# An antibody Fv against an Actinomycetes transcriptional regulator

Target: MATDGFDPVIHPPPVLRICAFLEPVREEDFVALRDLLGTSDSTLNHQLETLAAAHYIDQWRFKRMGRNTVRIALSASGRRAFRAHLAALERLVEATPEQRSRNA

Starting design: VH: QVQLVQSGAEVKKPGASVKVSCKASGYTFTDDKVHWVRQAPGQGLEWMGNIEFEDGYANYAEKFKNRVTMTRDTSISTAYMELSRLRSDDTAVYYCARTNGPLYKFYWGQGTLVTVSS VL: DIVMTQSPLSLPVTPGEPASISCRSSQNLLDLFGKINLEWYLQKPGQSPQLLIYKVSNRASGVPDRFSGSGSGTDFTLKISRVEAEDVGVYYCFQSEFKPGTFGQGTKVEIK

The two are predicted to dock like this:
Amino acid sequence: MATDGFDPVIHPPPVLRICAFLEPVREEDFVALRDLLGTSDSTLNHQLETLAAAHYIDQWRFKRMGRNTVRIALSASGRRAFRAHLAALERLVEATPEQRSRNA
Amino acid sequence: QVQLVQSGAEVKKPGASVKVSCKASGYTFTDDKVHWVRQAPGQGLEWMGNIEFEDGYANYAEKFKNRVTMTRDTSISTAYMELSRLRSDDTAVYYCARTNGPLYKFYWGQGTLVTVSS
Amino acid sequence: DIVMTQSPLSLPVTPGEPASISCRSSQNLLDLFGKINLEWYLQKPGQSPQLLIYKVSNRASGVPDRFSGSGSGTDFTLKISRVEAEDVGVYYCFQSEFKPGTFGQGTKVEIK
Repeated sequence: MATDGFDPVIHPPPVLRICAFLEPVREEDFVALRDLLGTSDSTLNHQLETLAAAHYIDQWRFKRMGRNTVRIALSASGRRAFRAHLAALERLVEATPEQRSRNA
Repeated sequence: QVQLVQSGAEVKKPGASVKVSCKASGYTFTDDKVHWVRQAPGQGLEWMGNIEFEDGYANYAEKFKNRVTMTRDTSISTAYMELSRLRSDDTAVYYCARTNGPLYKFYWGQGTLVTVSS
Repeated sequence: DIVMTQSPLSLPVTPGEPASISCRSSQNLLDLFGKINLEWYLQKPGQSPQLLIYKVSNRASGVPDRFSGSGSGTDFTLKISRVEAEDVGVYYCFQSEFKPGTFGQGTKVEIK
């Protein structure tokens, strides 16, 4: 019960950070996301691939002024999964017994 | 079983607007994107845009972005496409297509003929 | 916009014989992960389009195994190993890697 909604695809810290950066926006440039995370193209690509395999992100390209741009967004299912995962973590922390009652 | 049922054929004059509906029955999608595709008489398929059914975010093809509005009503599993300032070359069959993202199940409506004539 | 060019545009076939349809994109369609979002649709006479193939080579549910897709980069092929009378109609390729998604012009397959 306390772990209902826990998502092992999202839980690894680098992937969790990606979801956290993507959740407040509709979409983001791959390059901007890479720079915000302070990571490499290869590392970010692998992390995004795990999200894509779970159908948690959409990616597409568009051409603007002769340049190809890669855009990333959490999909509808990805947003639901991320929010459910955060709720599950919160329930887990609140269910930690005795420790929470000692702070009265 | 899933069916997509579109609203009936329409005859419009140039300058008018049309709103086509697309209702899912049999079962509610959770990860739906609803695409709108049109086909002029004797011509091929043309993608117009899509809408994320859950949050209502729409993406439009540049050709249509100033004239099209895509909306949905989640309570009745219905998507809408409204095209304004109609011209005679907007005469076409308009299709909706809904996808269940992770399962690659694609469902097409029966099409709605919109005729624009004076 | 990405132009999808199909060849041939008209394909008369003899039942029981193989058929092949080509689709070429104006740009490489590899996505970030080395995958390609290319689809094939069939529109039978008087019907709505139906999905045959997604992601280049995967058959949609209920599609017979006589249909196969292949290709990479800019060049894609739909093959029908033995054409049946129910296979007549117009075949379209569709790319959704670039926004906007775009269809090819269609290939009309008919029994000669």

The regulator presents a strand (I57 to K63), a helical face (N45 to A52) and a patch around R26, A76 and R80. The light chain meets the strand and helical face, while the heavy chain covers the patch and the target's H55 and D58. Numbering is sequential along each chain.

All structures and binding effects here are computed, not measured. Each candidate mutates the template, the best design so far, and is compared with it.

## CDR-L1 and the helical face

The first candidate combines heavy-chain Y57K with light-chain N28D, L29I and F33Y. Originally Y57 lies against target R26, N28 makes a backbone hydrogen bond to target R61, L29 grazes R61, and F33 covers target L48, E49 and A52. The set seems to hurt predicted binding badly. No reliable pose emerges, so no one mutation can be blamed.

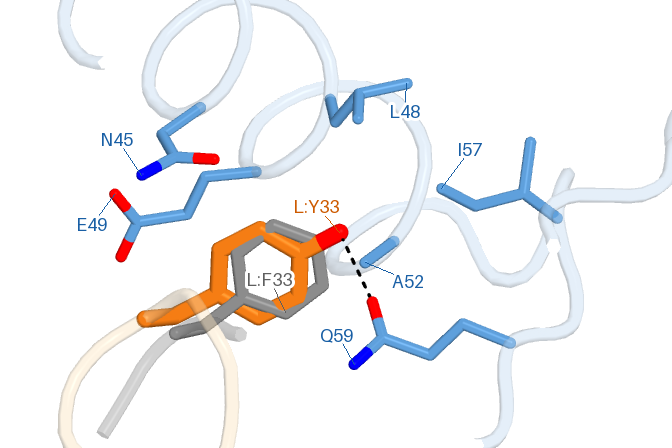
Light-chain F33Y near target L48, E49 and A52, with the old side chain gray, the new one orange and the target blue. Each close-up shows one of several predicted models, with close polar atoms joined by dashes; only those that persist from model to model count as bonds in the text.

Light-chain L29Y enlarges the leucine that grazes target R61. It is expected to weaken the complex greatly, and the Fv cannot be placed with confidence. With so little contact to lose, the ring may instead distort the loop.

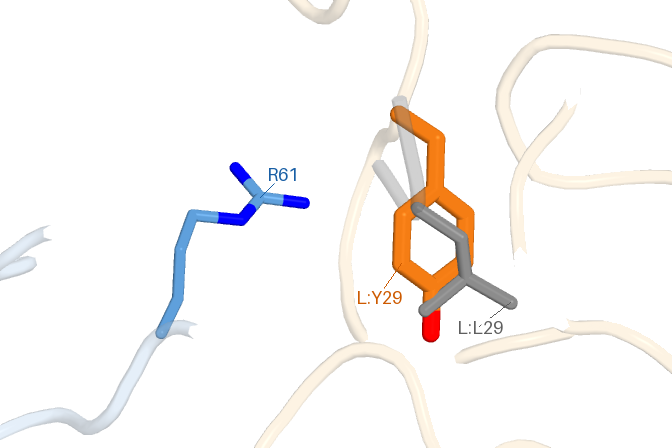
Light-chain L29Y near target R61, overlaid on the template's pose.

Light-chain L32I alters a leucine that touches target F30 and N45, with a backbone hydrogen bond to N45. Predicted affinity stays about as it is. Isoleucine keeps that bond and rests on target F30 and V70, so a similar hydrophobe apparently serves.

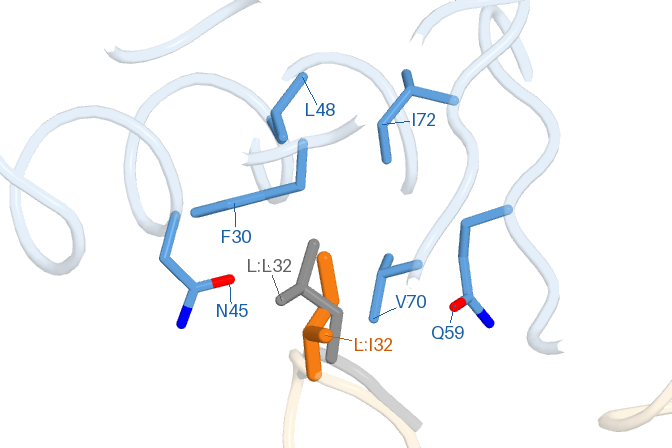
Light-chain L32I among target F30, N45 and V70.

Heavy-chain Y104L comes with light-chain F33Y, N37Y and F98L. Y104 and N37 make no lasting contact, F33 covers the helical face, and F98 touches target R61, F62 and N68. Modelled recognition is far poorer, with no dependable pose to explain why. F33Y recurs from the first candidate but is never tested alone.

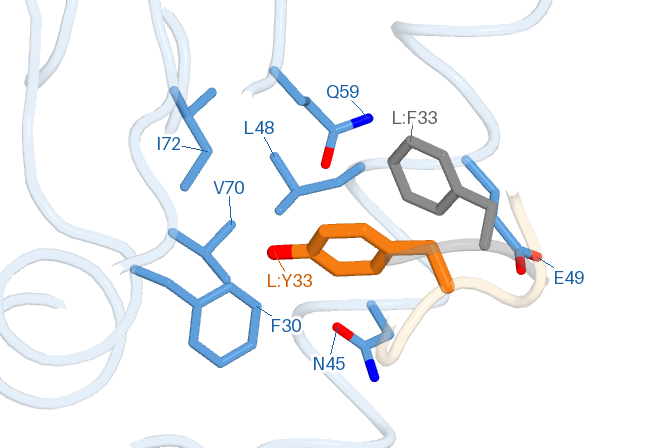
Light-chain F33Y near target N45, L48 and E49.

Light-chain L32N puts a polar amide in place of the leucine against target F30 and N45. The result is a looser predicted binder. Asparagine touches only N45 and loses the backbone bond. Given isoleucine's showing, this pocket probably wants a nonpolar side chain.

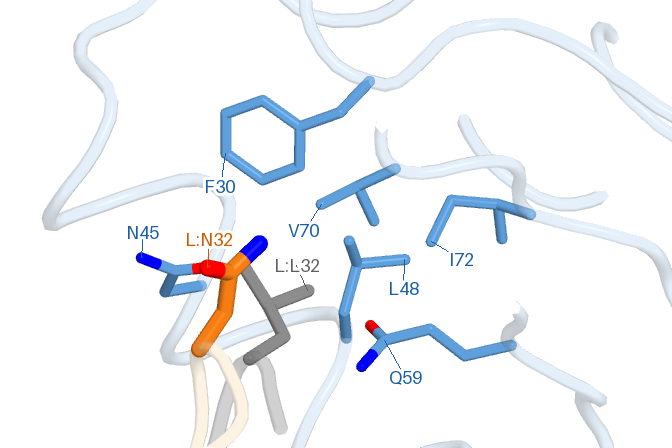
Light-chain L32N among target F30, N45 and V70.

## The strand and the R80 patch

Light-chain F98W enlarges the ring lying on target R61, F62 and N68. It seems to help predicted binding and enters the template. Tryptophan keeps those contacts and reaches target K63, its broader face plausibly covering more of the strand. Light-chain L32 also gains contact with target Q59, while light-chain N28 loses its bond to R61.

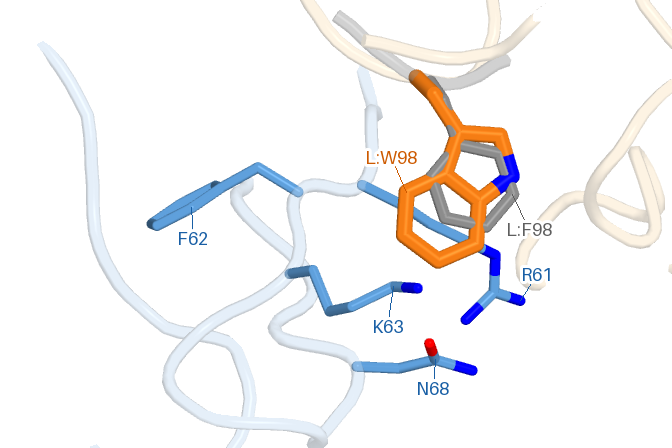
Light-chain F98W against target R61, F62, K63 and N68.

Heavy-chain E54D shortens an acid that touches target A76 and forms a salt bridge with R80. It is expected to leave the complex essentially unchanged. Aspartate makes both contacts, so the extra length appears unnecessary.

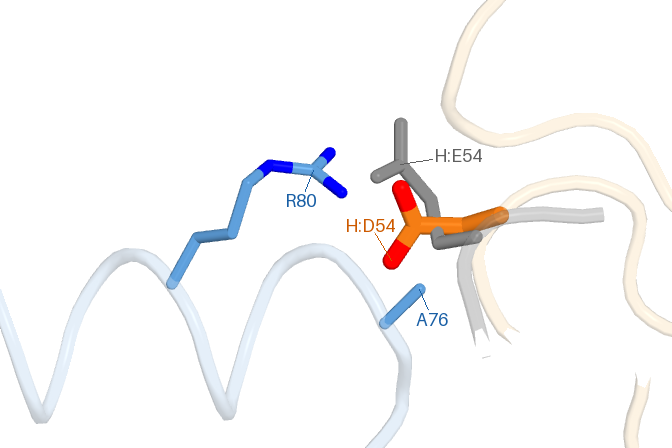
Heavy-chain E54D beside target A76 and R80.

Heavy-chain F29G and T30E accompany light-chain K99R. F29 has no stable contact, T30 brushes target R80, and K99 rests on target W60 while pairing backbone to backbone with R61. Predicted affinity improves, and all three carry forward. R99 keeps the lysine's contacts, G29 adds none, and E30 forms a salt bridge with R80, against which heavy-chain E54 now also packs. The new bridge is a plausible cause, though it is not isolated.

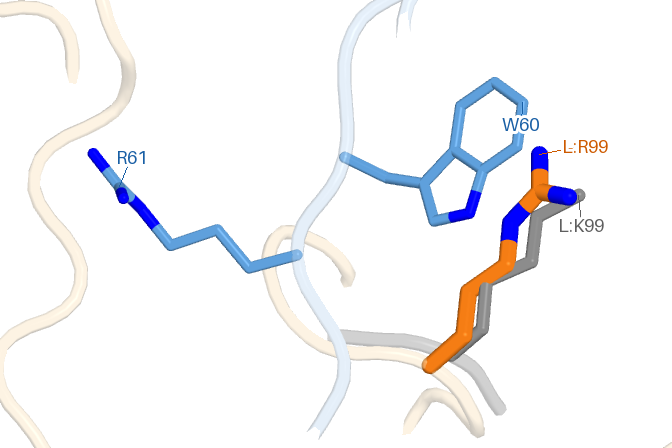
Light-chain K99R beside target W60 and R61.

Next come heavy-chain E30R, E52R and D55S with light-chain R99E. In the template, E30 pairs with target R80, E52 sits near the like-charged target D58, D55 pairs with target R26, and R99 lies on target W60. Computed recognition is much poorer, and no trustworthy pose results. Losing two salt bridges and facing R80 with an arginine could contribute, but these changes cannot be separated.

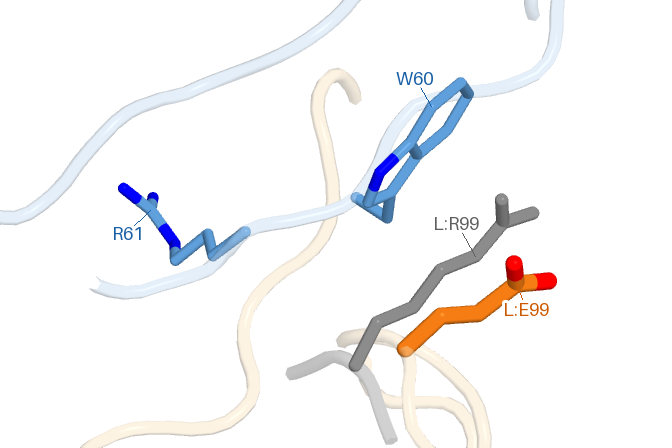
Light-chain R99E near target W60 and R61, overlaid on the template's pose.

Heavy-chain E54R and Y57H join light-chain D31N and W98G. Beforehand, E54 bridges to target R80, Y57 touches target R26, D31 skims target Q59 and R61, and W98 spans target R61 to K63 and N68. This is a far looser predicted binder. H57 still meets R26 and N31 rests on Q59, but R54 brings positive charge near R80 and G98 hardly reaches R61. Repulsion and lost packing probably both count.

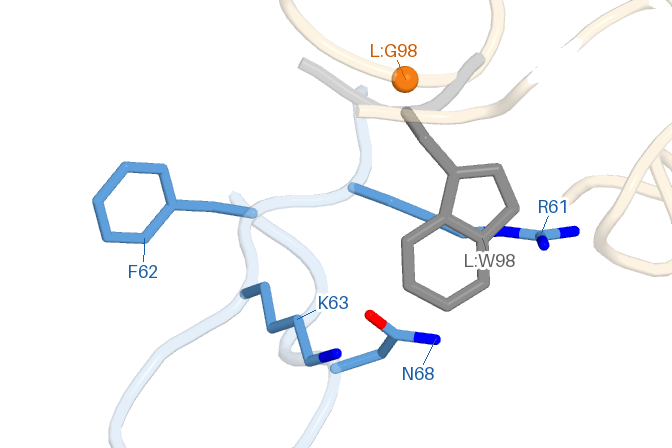
Light-chain W98G beside target R61, F62, K63 and N68.

Heavy-chain Y104K is combined with light-chain E97Y, W98Y and R99Y. Y104 has no steady partner. E97 hydrogen-bonds to target Q59 and forms a salt bridge with R61, while W98 and R99 cover the strand. The set seems to hurt predicted binding severely. Backbone pairing survives and Y97 hydrogen-bonds to R61, but the salt bridge goes, Y98 touches only R61, and Y99 leaves target W60. Backbone pairing alone is apparently insufficient.

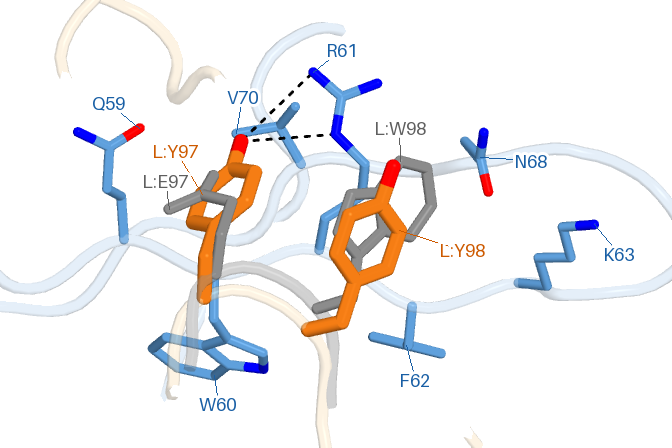
Light-chain E97Y and W98Y along target Q59 to K63.

## Around target Q59 and A76

Heavy-chain E54P comes with light-chain L32M and F33W. E54 pairs with target R80, L32 touches target F30, N45 and Q59, and F33 covers the helical face and target I57. The complex is expected to be about as strong as before, so the template stays. P54 touches target A76 but gives up the salt bridge, M32 adds target V70, and W33 adds Q59 and hydrogen bonds to N45. Gains and losses may cancel.

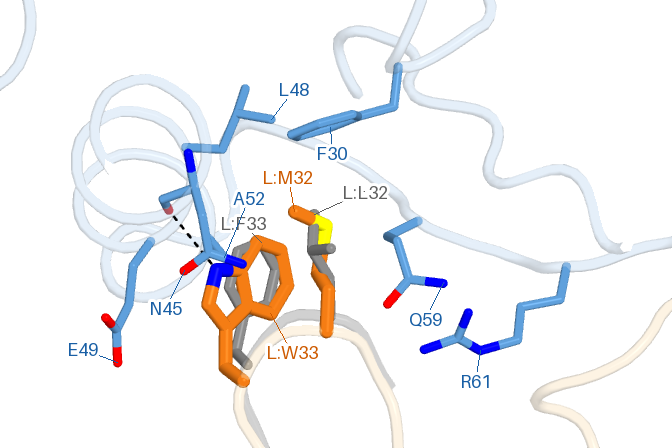
Light-chain L32M and F33W against target F30, N45, L48, E49 and A52.

Heavy-chain E54D is tried again, now that heavy-chain E30 shares target R80 with the glutamate. Predicted affinity is again about level. Aspartate keeps the bridge and packs on target A76 instead of R80, suggesting that either acid fits.

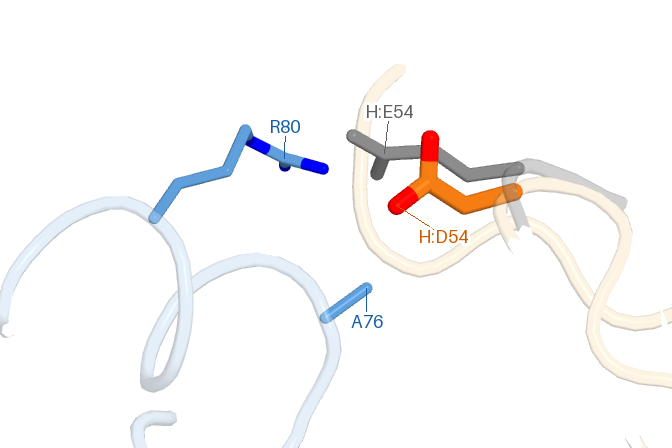
Heavy-chain E54D near target A76 and R80.

Light-chain E97D shortens the acid that engages target Q59 and R61. Modelled recognition is poorer. Aspartate retains only the backbone pairing with R61, losing the salt bridge, the packing and the Q59 hydrogen bond. Unlike heavy-chain position 54, this site seems to need glutamate's reach.

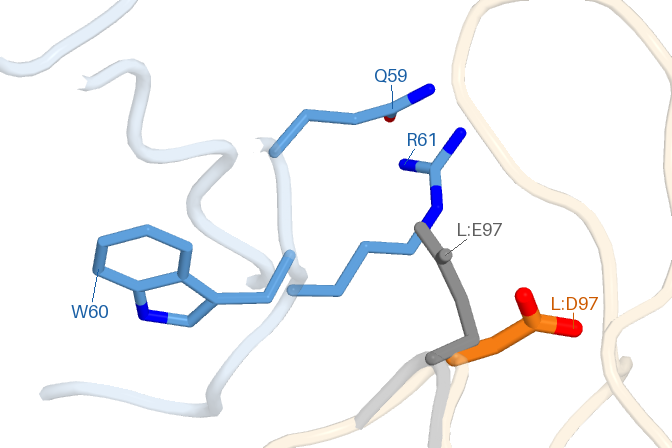
Light-chain E97D beside target Q59, W60 and R61.

## CDR-H2, CDR-H3 and target R26 and H55

Heavy-chain D55L, Y57W and K105R accompany light-chain L30E. D55 forms a salt bridge with target R26, Y57 lies against it, K105 has no steady contact, and L30 bonds through its backbone to target R61. The result is a tighter predicted binder and becomes the template.

L55 trades the bridge for packing on target A76 and R79, W57 spans R26 and R79, and heavy-chain A58 and N59 gain hydrogen bonds to R26. R105 and light-chain E30 add no contacts. Covering the arginines' long side chains may outweigh the lost bridge, though the credit belongs to the set.

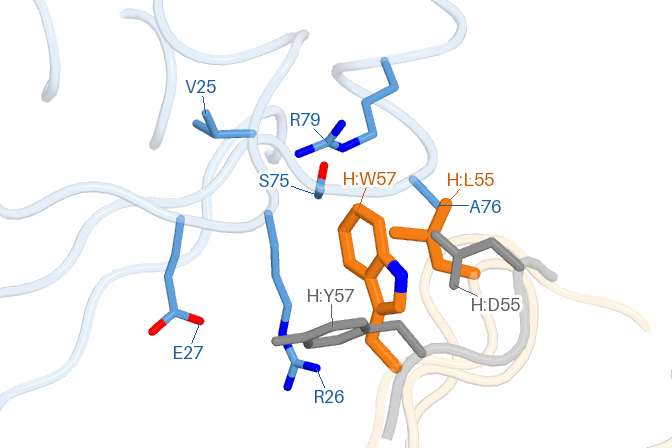
Heavy-chain Y57W and D55L near target R26, A76 and R79.

Heavy-chain P102A replaces a proline resting on target H55. It seems to matter little for predicted binding. Alanine keeps the contact, so the ring appears dispensable.

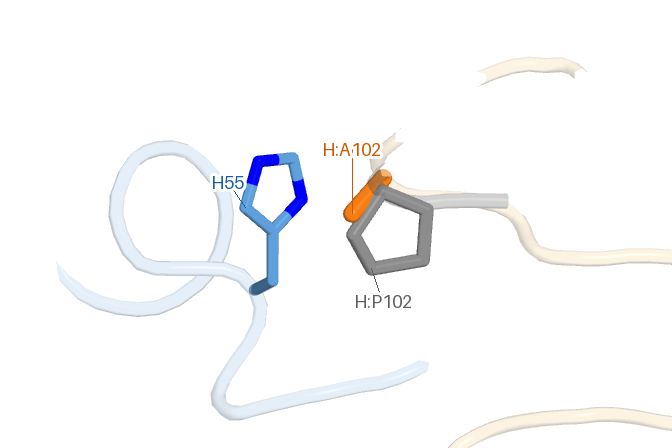
Heavy-chain P102A beside target H55.

Heavy-chain F106N changes a residue with no lasting target contact. It is expected to leave the complex much as it is. Asparagine makes no contact either, consistent with a position outside the interface.

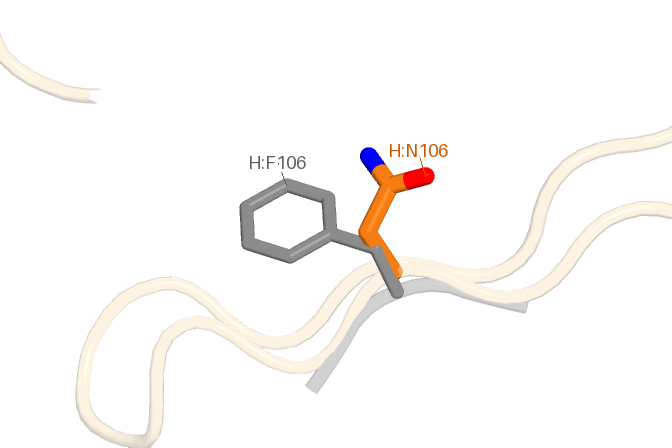
Heavy-chain F106N, with no target residue close enough to draw.

Heavy-chain E52N, G101P and P102A come together. E52 sits near the acidic target D58, G101 has no stable partner, and P102 touches target H55. Predicted affinity is about the same, and the template stands. N52 just grazes target A76, P101 adds no contact and A102 keeps H55. Removing the like-charge pair brings no evident benefit in this combination.

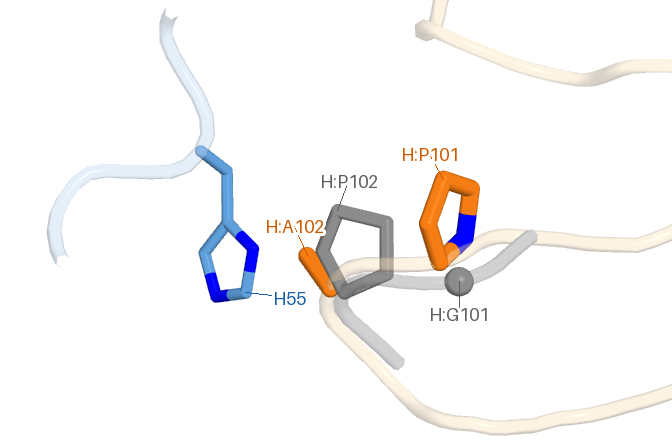
Heavy-chain P102A and G101P near target H55.

## What the target wants

The best design carries heavy-chain F29G, T30E, D55L, Y57W and K105R with light-chain L30E, F98W and K99R. It is predicted to bind far better than the start, with a confidently modelled interface.

Final design: VH: QVQLVQSGAEVKKPGASVKVSCKASGYTGEDDKVHWVRQAPGQGLEWMGNIEFELGWANYAEKFKNRVTMTRDTSISTAYMELSRLRSDDTAVYYCARTNGPLYRFYWGQGTLVTVSS VL: DIVMTQSPLSLPVTPGEPASISCRSSQNLEDLFGKINLEWYLQKPGQSPQLLIYKVSNRASGVPDRFSGSGSGTDFTLKISRVEAEDVGVYYCFQSEWRPGTFGQGTKVEIK

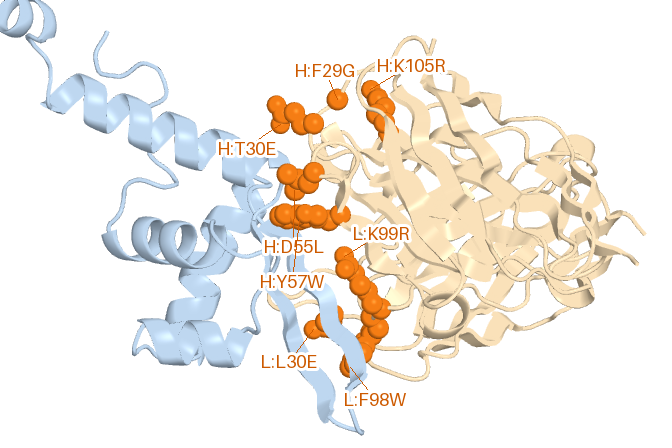
The final complex, with the target pale blue, the binder pale orange and side chains that differ from the start as orange spheres.

Along the target strand, the predictions favor light-chain E97 reaching Q59 and R61, tryptophan at light-chain 98, and arginine or lysine at light-chain 99 over W60. Light-chain 32 suits a hydrophobe against target F30, and light-chain 33 a phenylalanine, or possibly tryptophan, on the helical face.

On the heavy chain, they favor acids at 30 and 54 facing target R80, though proline at 54 is tolerated in one combination. Leucine at 55 and tryptophan at 57 cover the target's R26 and R79 patch, with support only as part of a set. Heavy-chain D31 on target S77 and K33 paired with target D58 persist untested, while heavy-chain 102 and 106 accept the substitutions tried.

The predictions argue against light-chain L29Y, L32N and E97D. Positive charge facing target R80, smaller side chains at light-chain 98 and light-chain F33Y also look risky, although each appears only alongside other mutations.